# Editing a minibinder against small ribosomal subunit protein uS9

The target is bacterial small ribosomal subunit protein uS9.

Target sequence: MPKENNKNTTEEIKVEDPKKKKPLKKGFISGTGRRKTATASVFLWQSKGDFIVNDKPIKEYFPSEVDQLEWVRPFHSVGIAHPEAKFSASIKVAGSGKTGQLGAVMHGISRALAKISEENQIALRKDGLLTRDSRMVERKKYFLHKARKRPQYSKR

Starting binder sequence: DDEIIFALYQLLQELQEIVERGRSPEEFERLVRQFERLEAKGPIPEEVKEMYAYIREEFEEANQ

Computed backbone of the complex, before any changes:
């Protein structure tokens, strides 16, 4: 009587590299933000961690609850309810006062998030979070309009 | 010191922007020289060193 031992399974070693090397854009994602004379350099990692501004926790650097609502807005725009659960950041900001610095930080976060995907970019642009604060200047196209709108009958 | 460190972070962002736009290596090298001048002024944060290395790798991948 032959004895056959039917090993179950056709289990084989199909261990290909399911985690082949990381995507081309690994590591941090950066964005520059500006508001008034404030400039923020924002560096995001897509891993859980702390948000640090000028070597202090962001909640200590911007302690008011209103400020907290502001810097999380870019994350909410792209559908992230709890940014501290999925991201961490290193942020250096200088210039202006705390209000201007907060605006620069928010703008920098928005620009960094926009680099993650095109969907993020579209959402952030739609909410106006990628546009530089245009309150300052974009009206200066008035100079261009003026030159064009009033043709000069003398030369120059 | 704080001004130098802030400038280093700004240069890191400018360098990464050049990589993302696919601009000329000449512009990248100019900013690298600025970065290295600031780097030579004293010890820099380890985070900055790691970020710089990452950007240099990105640049080389984008140009190969």
């Amino acid at each position: 009587m032959p004895k056959e031992n039917n090993k179950n399974t056709t289990e084989e070693i199909k261990v290909e590299d399911p985690k082949k090397k990381k995507p081309l854009k690994k590591g941090f994602i950066s964005g520059t933000g500006r508001r008034k004379t404030a400039t923020a350099s924002v560096f995001l990692w897509q891993s859980k961690g702390d948000f640090i501004v000028n070597d202090k926790p962001i909640k200590e650097y911007f302690p008011s609850e209103v400020d907290q609502l502001e810097w999380v807005r870019p994350f909410h725009s792209v559908g992230i309810a709890h940014p501290e659960a999925k991201f961490s950041a290193s942020i250096k900001v200088a210039g202006s006062g705390k209000t201007g610095q907060l605006g620069a930080v928010m703008h920098g976060i928005s620009r960094a998030l926009a680099k993650i995907s095109e969907e993020n970019q579209i959402a952030l642009r739609k909410d106006g979070l990628l546009t530089r604060d245009s309150r300052m200047v974009e009206r200066k196209k008035y100079f261009l309009h003026k030159a064009r709108k009033r043709p000069q009958y003398s030369k120059r | 010191d704080d001004e130098i460190i802030f400038a280093l972070y700004q240069l890191l962002q400018e360098l990464q922007e050049i990589v993302e736009r696919g601009r000329s290596p000449e512009e990248f090298e100019r900013l690298v020289r600025q970065f290295e001048r600031l780097e030579a002024k004293g010890p820099i944060p380890e985070e900055v060193k790691e970020m710089y290395a990452y950007i240099r790798e990105e640049f080389e991948e984008a140009n190969q």

All structures and outcomes here are computed, so they are predictions of binding rather than measurements.

## p.Tyr54Gln + p.Ile55Val

Both edits fall in the binder's helix 3. Tyr54 lies along target Lys26, Gly27 and Phe28 and hydrogen-bonds to the Lys26 backbone, while Ile55 rests against Phe28.

The variant ranks about the same, and the starting sequence remains the working design. Gln54 hydrogen-bonds to the Phe28 backbone instead, Val55 still reaches Phe28, and binder Leu12 loses touch with target Phe43. This target loop seems to accept more than one arrangement.

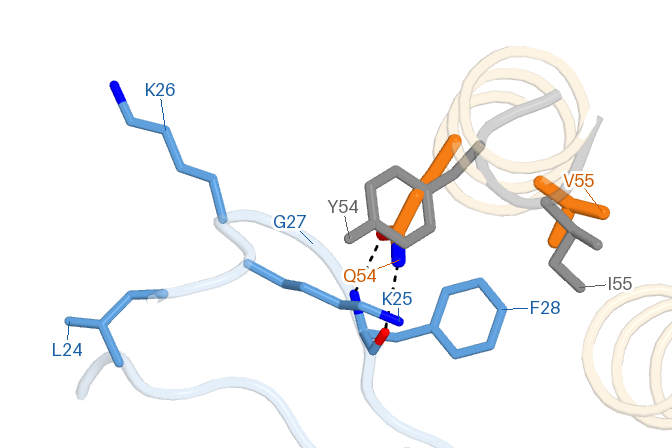
p.Tyr54Gln + p.Ile55Val beside target Lys26, Gly27 and Phe28, with old side chains gray, new ones orange and target residues blue. Each close-up shows one of several predicted models, with close polar atoms joined by dashes; a bond that most other predictions lack is treated as absent in the text.

## p.Phe6Met + p.Glu47His

Binder Phe6, in helix 1, covers target Thr39, Lys92, Val93 and Ala94. Glu47, in helix 3, hydrogen-bonds to target Ser90.

The pair ranks worse and is set aside. The binder cannot be placed reliably, so its new contacts are unknown. Flexible methionine may cover these strands less well than a flat ring, but either edit could be responsible.

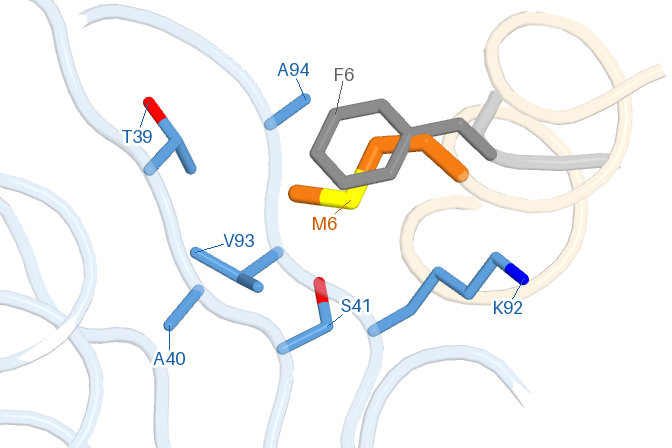
p.Phe6Met with target Thr39, Lys92, Val93 and Ala94.

## p.Glu17Asp + p.Glu47Leu

Glu17 of helix 1, which only grazes target Thr32, is shortened. Binder Glu47, the partner of target Ser90, becomes hydrophobic.

The modelled interface improves, and both edits enter the working design. Leu47 settles against target Trp45, and Asp17 just reaches target Lys115. Binder Ile5 and Tyr9 gain contacts with target Lys92 and Ser41 respectively, although binder Asp2 approaches the similarly charged target Asp55. Covering the tryptophan with leucine is a plausible source of the gain, but the edits are not separated.

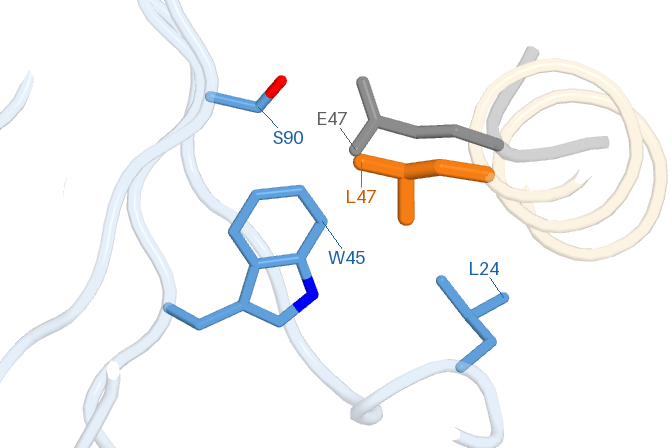
p.Glu47Leu with target Leu24, Trp45 and Ser90.

## p.Ile5Val + p.Glu46Gln

In helix 1, Ile5 leans on target Lys92. Glu46, in helix 3, has no lasting target contact.

The ranking is essentially unchanged, and neither edit is kept. Val5 still meets Lys92 and Gln46 finds no partner, suggesting that the lost carbon and charge matter little.

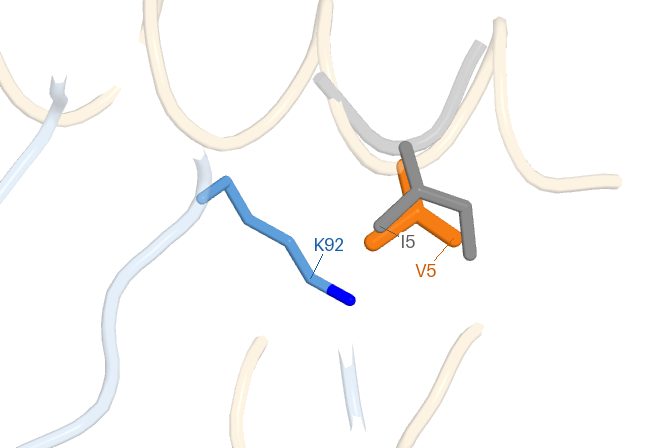
p.Ile5Val next to target Lys92.

## p.Tyr9Gln + p.Gln13Arg

These helix 1 positions face the target's strands. Tyr9 contacts target Ser41, Phe43, Ser90 and Lys92, with a hydrogen bond to Ser90. Gln13 fits among target Ser30, Thr32, Ser41 and Phe43, hydrogen-bonding to Thr32, Ser41 and the Gly31 backbone.

This variant ranks far worse and is dropped. No dependable binding geometry emerges. Removing an aromatic ring and putting a long, charged side chain into a compact polar site could each be costly.

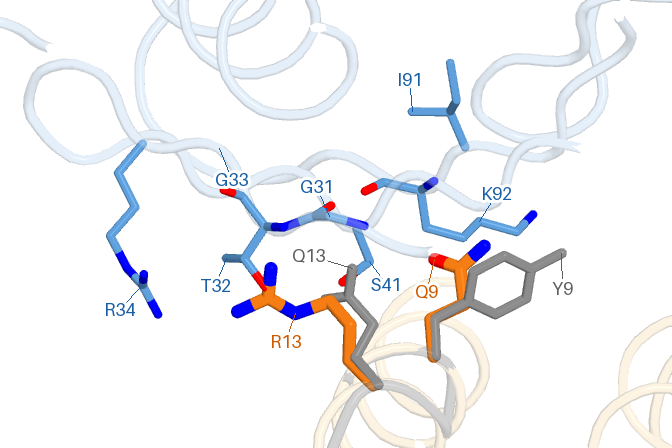
p.Tyr9Gln + p.Gln13Arg overlaid on the earlier pose, near target Gly31, Thr32, Ser41 and Lys92.

## p.Leu12Phe + p.Glu20Met

Further along helix 1, Leu12 touches target Phe43, and Glu20 forms a salt bridge with target Lys115.

The modelled interface deteriorates sharply, so the working design stands. The variant's placement is uncertain. Phenylalanine might crowd Phe43, though its effect cannot be separated from that of Met20.

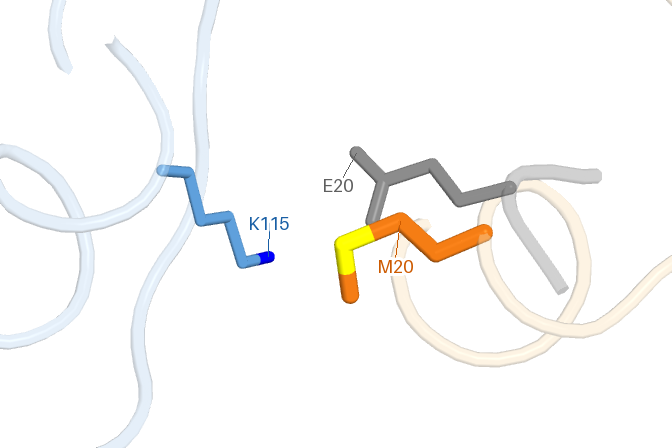
p.Glu20Met overlaid on the earlier pose, beside target Lys115.

## p.Glu3Ala + p.Arg21Glu

Neither Glu3 nor Arg21, both in helix 1, keeps a steady hold on the target. One loses its charge and the other has it reversed.

The variant ranks better and becomes the working design. Neither new residue makes a persistent contact, so the contacts do not explain the gain.

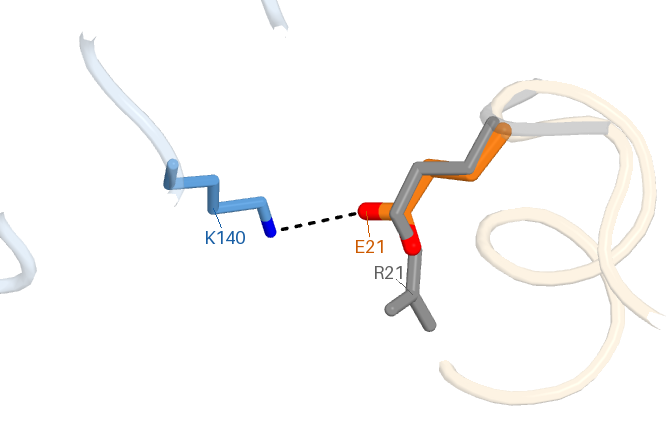
p.Arg21Glu and target Lys140, with the old binder overlaid on the new pose.

## p.Glu20Tyr

An aromatic ring replaces binder Glu20, the salt-bridge partner of target Lys115.

With this edit the modelled interface improves, and Tyr20 is carried forward. It lies against Lys115 and Leu144, both in helical parts of the target. The binder shifts: its Gln13 gains contact with target Phe43, while Phe6 leaves target Thr39 and Tyr9 leaves target Ser41. A ring spanning leucine and the lysine's hydrocarbon stem probably offers more than the charge pair does.

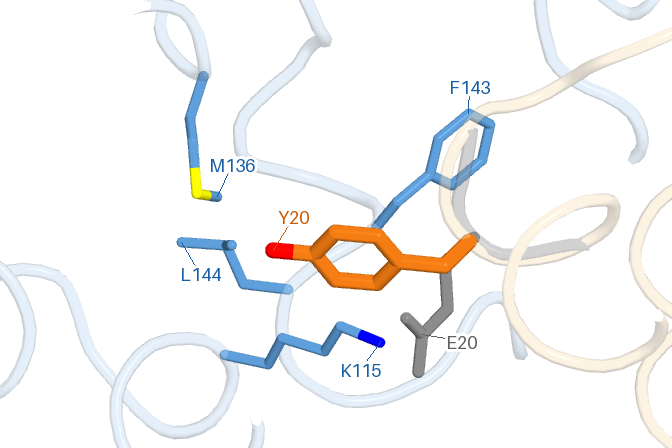
p.Glu20Tyr with target Lys115, Met136, Phe143 and Leu144, the old binder overlaid on the new pose.

## p.Leu12Met

Binder Leu12, which sits against target Phe43, gives way to an unbranched side chain of similar size.

The result ranks far worse and is not kept. There is no trustworthy pose to inspect. Hydrophobicity alone appears insufficient here, and leucine's branched, less flexible shape may help seat the helix.

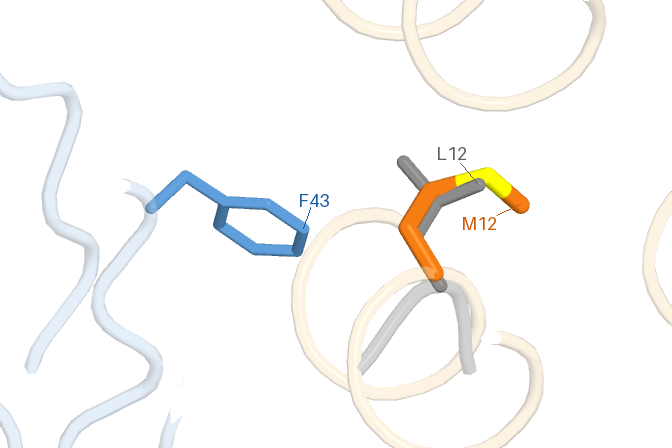
p.Leu12Met overlaid on the earlier pose, beside target Phe43.

## p.Leu12Met + p.Gln16Tyr

The same edit opposite target Phe43 now accompanies one a helical turn away. Binder Gln16 touches target Phe28 and hydrogen-bonds to its backbone, as well as to the backbone and side chain of target Ser30.

The modelled interface deteriorates greatly, and both edits are discarded. In a shifted pose, Met12 meets Phe43, while Tyr16 lies over target Phe28, Ile29 and Ser30 without the glutamine's hydrogen bonds. Because p.Leu12Met alone causes a large drop, tyrosine's share is unclear from this pair.

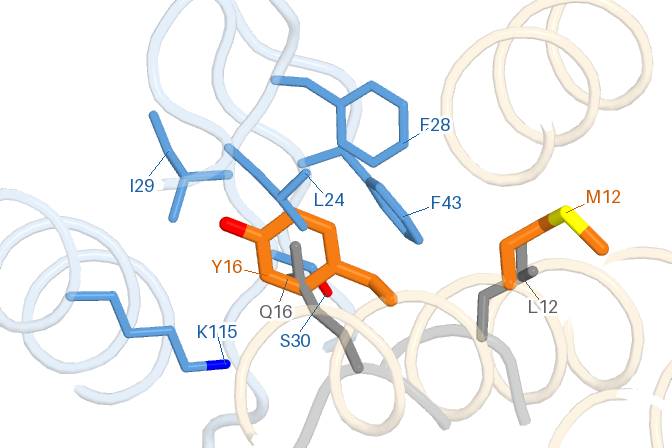
p.Leu12Met + p.Gln16Tyr with target Phe28, Ile29, Ser30 and Phe43.

## p.Tyr9Trp + p.Leu47Lys

Binder Tyr9 now contacts target Phe43, Ser90 and Lys92 and hydrogen-bonds to Ser90. Binder Leu47 rests on target Trp45.

Together the edits rank far worse, leaving the working design as it is. The pose moves, and Trp9 also reaches target Ser41 and Ile91 but lacks the Ser90 hydrogen bond. Lys47 stays against Trp45. The wider contact does not compensate, perhaps because of the bulkier ring, the missing bond or the charge placed on a hydrophobic contact.

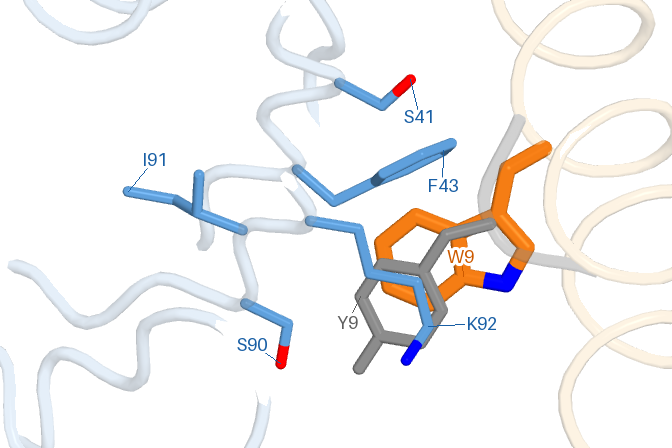
p.Tyr9Trp among target Ser41, Phe43, Ser90, Ile91 and Lys92.

## p.Gln16Tyr

This time only binder Gln16 changes, the residue hydrogen-bonded to target Phe28 and Ser30.

The variant ranks worse, so glutamine stays. Tyr16 again covers target Phe28, Ile29 and Ser30 without hydrogen bonds. Binder Gln13 gains a bond to target Thr32 but leaves Phe43, and binder Glu57 forms a salt bridge with target Lys26. The likely cost is the amide, which can both donate to and accept from an exposed backbone edge.

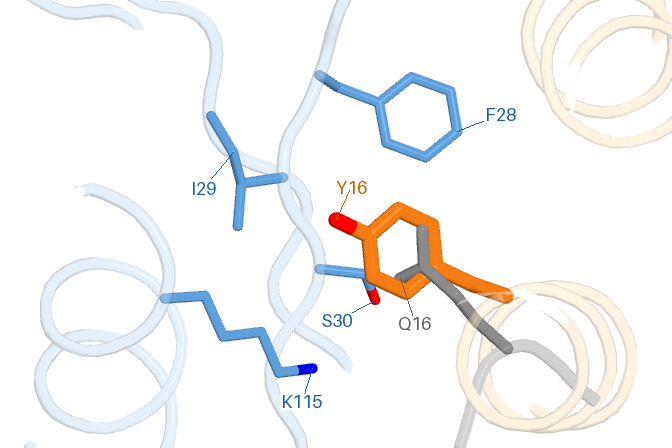
p.Gln16Tyr with target Phe28, Ile29, Ser30 and Lys115.

## p.Asp2Glu + p.Leu12Met

Asp2, at the start of helix 1, lies near the negative charge of target Asp55. It is lengthened while binder Leu12, against target Phe43, becomes methionine.

A steep deterioration of the modelled interface follows, and the pair is rejected. The binder has no well-defined position. Met12 could account for the whole drop, so little is learned about Glu2.

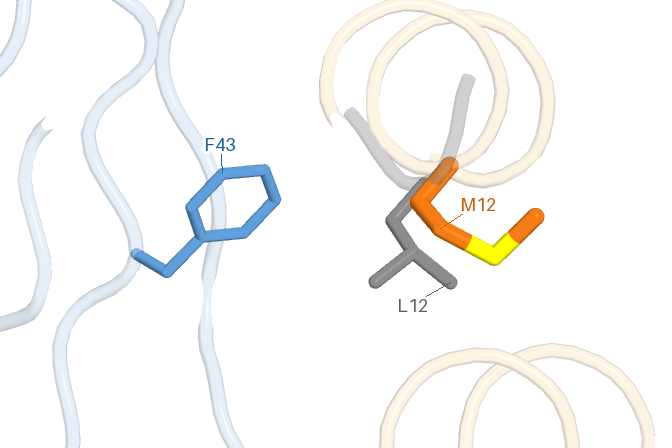
p.Leu12Met next to target Phe43.

## p.Ile44Val

Ile44 sits in a binder loop and has no regular contact with the target.

The variant ranks about level with the working design and is not adopted. Val44 likewise lacks a partner. The pose shifts so that binder Tyr54 touches target Lys26 and binder Glu57 forms a salt bridge with it, apparently to no net benefit.

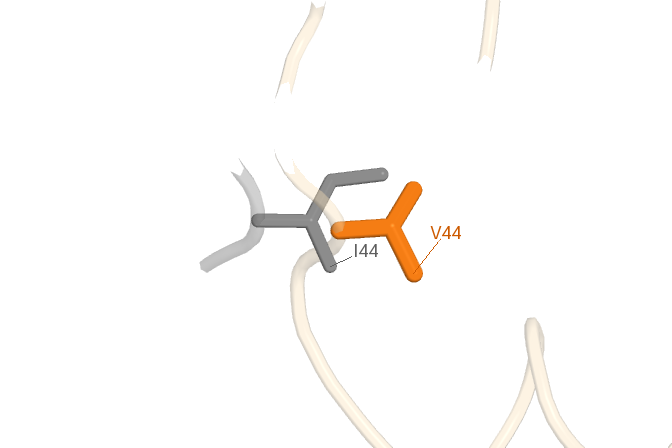
p.Ile44Val, with no target residue near enough to draw.

## p.Tyr20Ile

Binder Tyr20, lying against target Lys115 and Leu144, is exchanged for a shorter, branched hydrophobic residue.

Isoleucine ranks far worse, and tyrosine is retained. Ile20 only brushes target Ile29, and the binder moves, taking its Gln13 away from target Phe43. Isoleucine probably lacks the reach and flat surface to span the tyrosine's site.

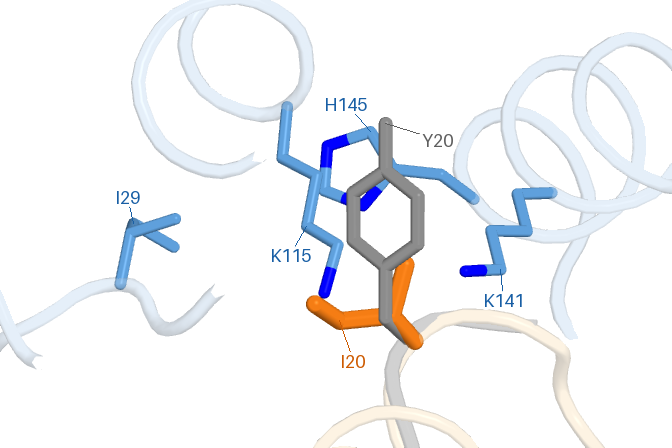
p.Tyr20Ile with target Ile29, Lys115, Lys141 and His145, the old binder overlaid on the new pose.

## p.Glu61Leu

Near the end of helix 3, Glu61 makes only glancing contact with target Arg150.

The ranking hardly moves, and the edit is left out. Although the pose shifts, Leu61 finds no steady partner, which suggests that this position contributes little to recognition.

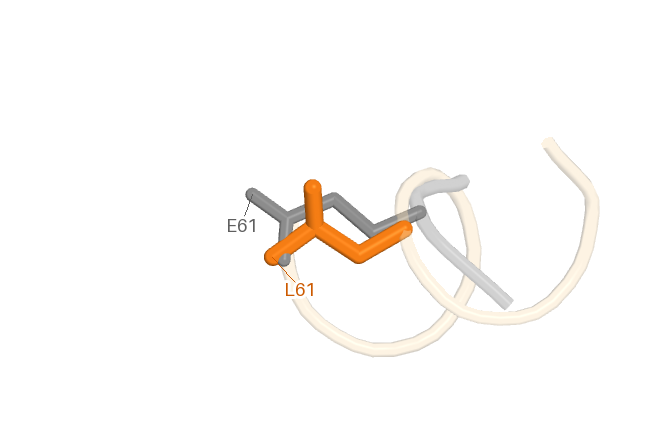
p.Glu61Leu, with the old binder overlaid on the new pose and no target residue near enough to draw.

## p.Glu50Ile

Glu50, also in helix 3, lightly touches Pro23 in a target loop.

The modelled interface deteriorates severely, so Glu50 remains. No reliable complex is predicted, and the faint original contact does not explain the loss. One possibility is that a hydrophobic, beta-branched residue disturbs the binder's own helix.

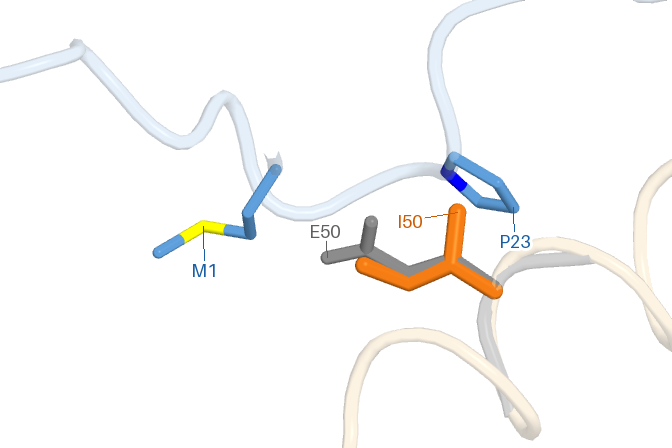
p.Glu50Ile overlaid on the earlier pose, with target Met1 and Pro23.

## p.Leu12Met + p.Glu14Met

Methionine replaces two helix 1 residues: Leu12, the neighbour of target Phe43, and Glu14, which has no consistent target contact.

This combination ranks far worse and is not carried forward. Its binding geometry is unresolved. The result matches every other variant containing Met12, so it says little about Met14.

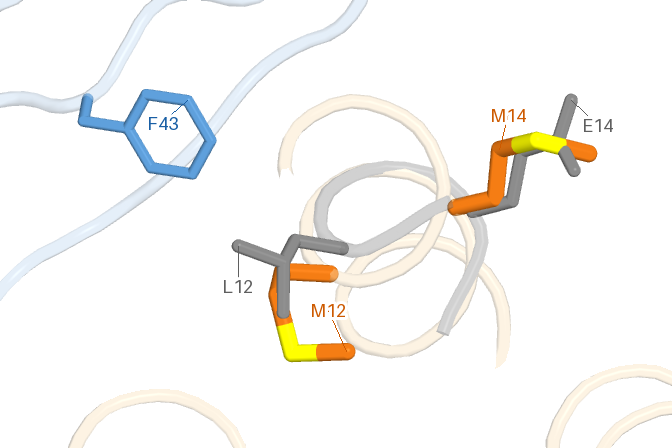
p.Leu12Met + p.Glu14Met with target Phe43.

## The final design and what the target favors

The best design carries p.Glu3Ala + p.Glu17Asp + p.Glu20Tyr + p.Arg21Glu + p.Glu47Leu. It ranks far better than the start, and its interface is predicted with confidence.

Final binder sequence: DDAIIFALYQLLQELQDIVYEGRSPEEFERLVRQFERLEAKGPIPELVKEMYAYIREEFEEANQ

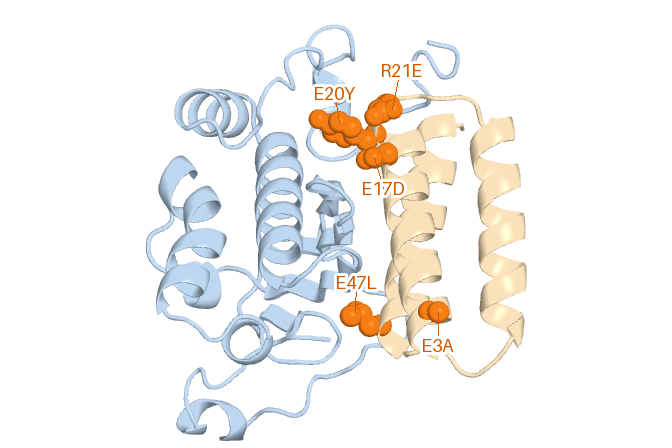
The final complex, with the target pale blue, the binder pale orange and side chains that differ from the start as orange spheres.

The predictions favor a binder whose helix 1 lies across the target's strands with a mix of rings, amides and leucine. Phe6 covers target Lys92 to Ala94, Tyr9 touches target Phe43 and hydrogen-bonds to Ser90, and Gln13 fits against target Ser30 to Thr32 and Phe43. Support for these three comes only from paired edits. Single edits give firmer support to leucine at 12, against target Phe43, and to glutamine at 16, bonded to the target backbone at Phe28 and Ser30. At 20 they favor tyrosine, whose ring reaches target Lys115 and Leu144. In the final model, binder Asp17 supplies a salt bridge to Lys115.

On helix 3, the favored design sets hydrophobic side chains against the target's aromatic residues: Leu47 on Trp45, Tyr54 and Ile55 on Phe28, and the unedited Met51 among Phe28, Phe43 and Trp45. Binder positions 5, 44, 46, 54, 55 and 61 tolerate the replacements tried.

The predictions argue against methionine at 12, tyrosine at 16, and isoleucine at 20 or 50. Against this target, they favor side chains with a particular shape, reach or hydrogen-bonding pattern over those that merely offer hydrophobic surface.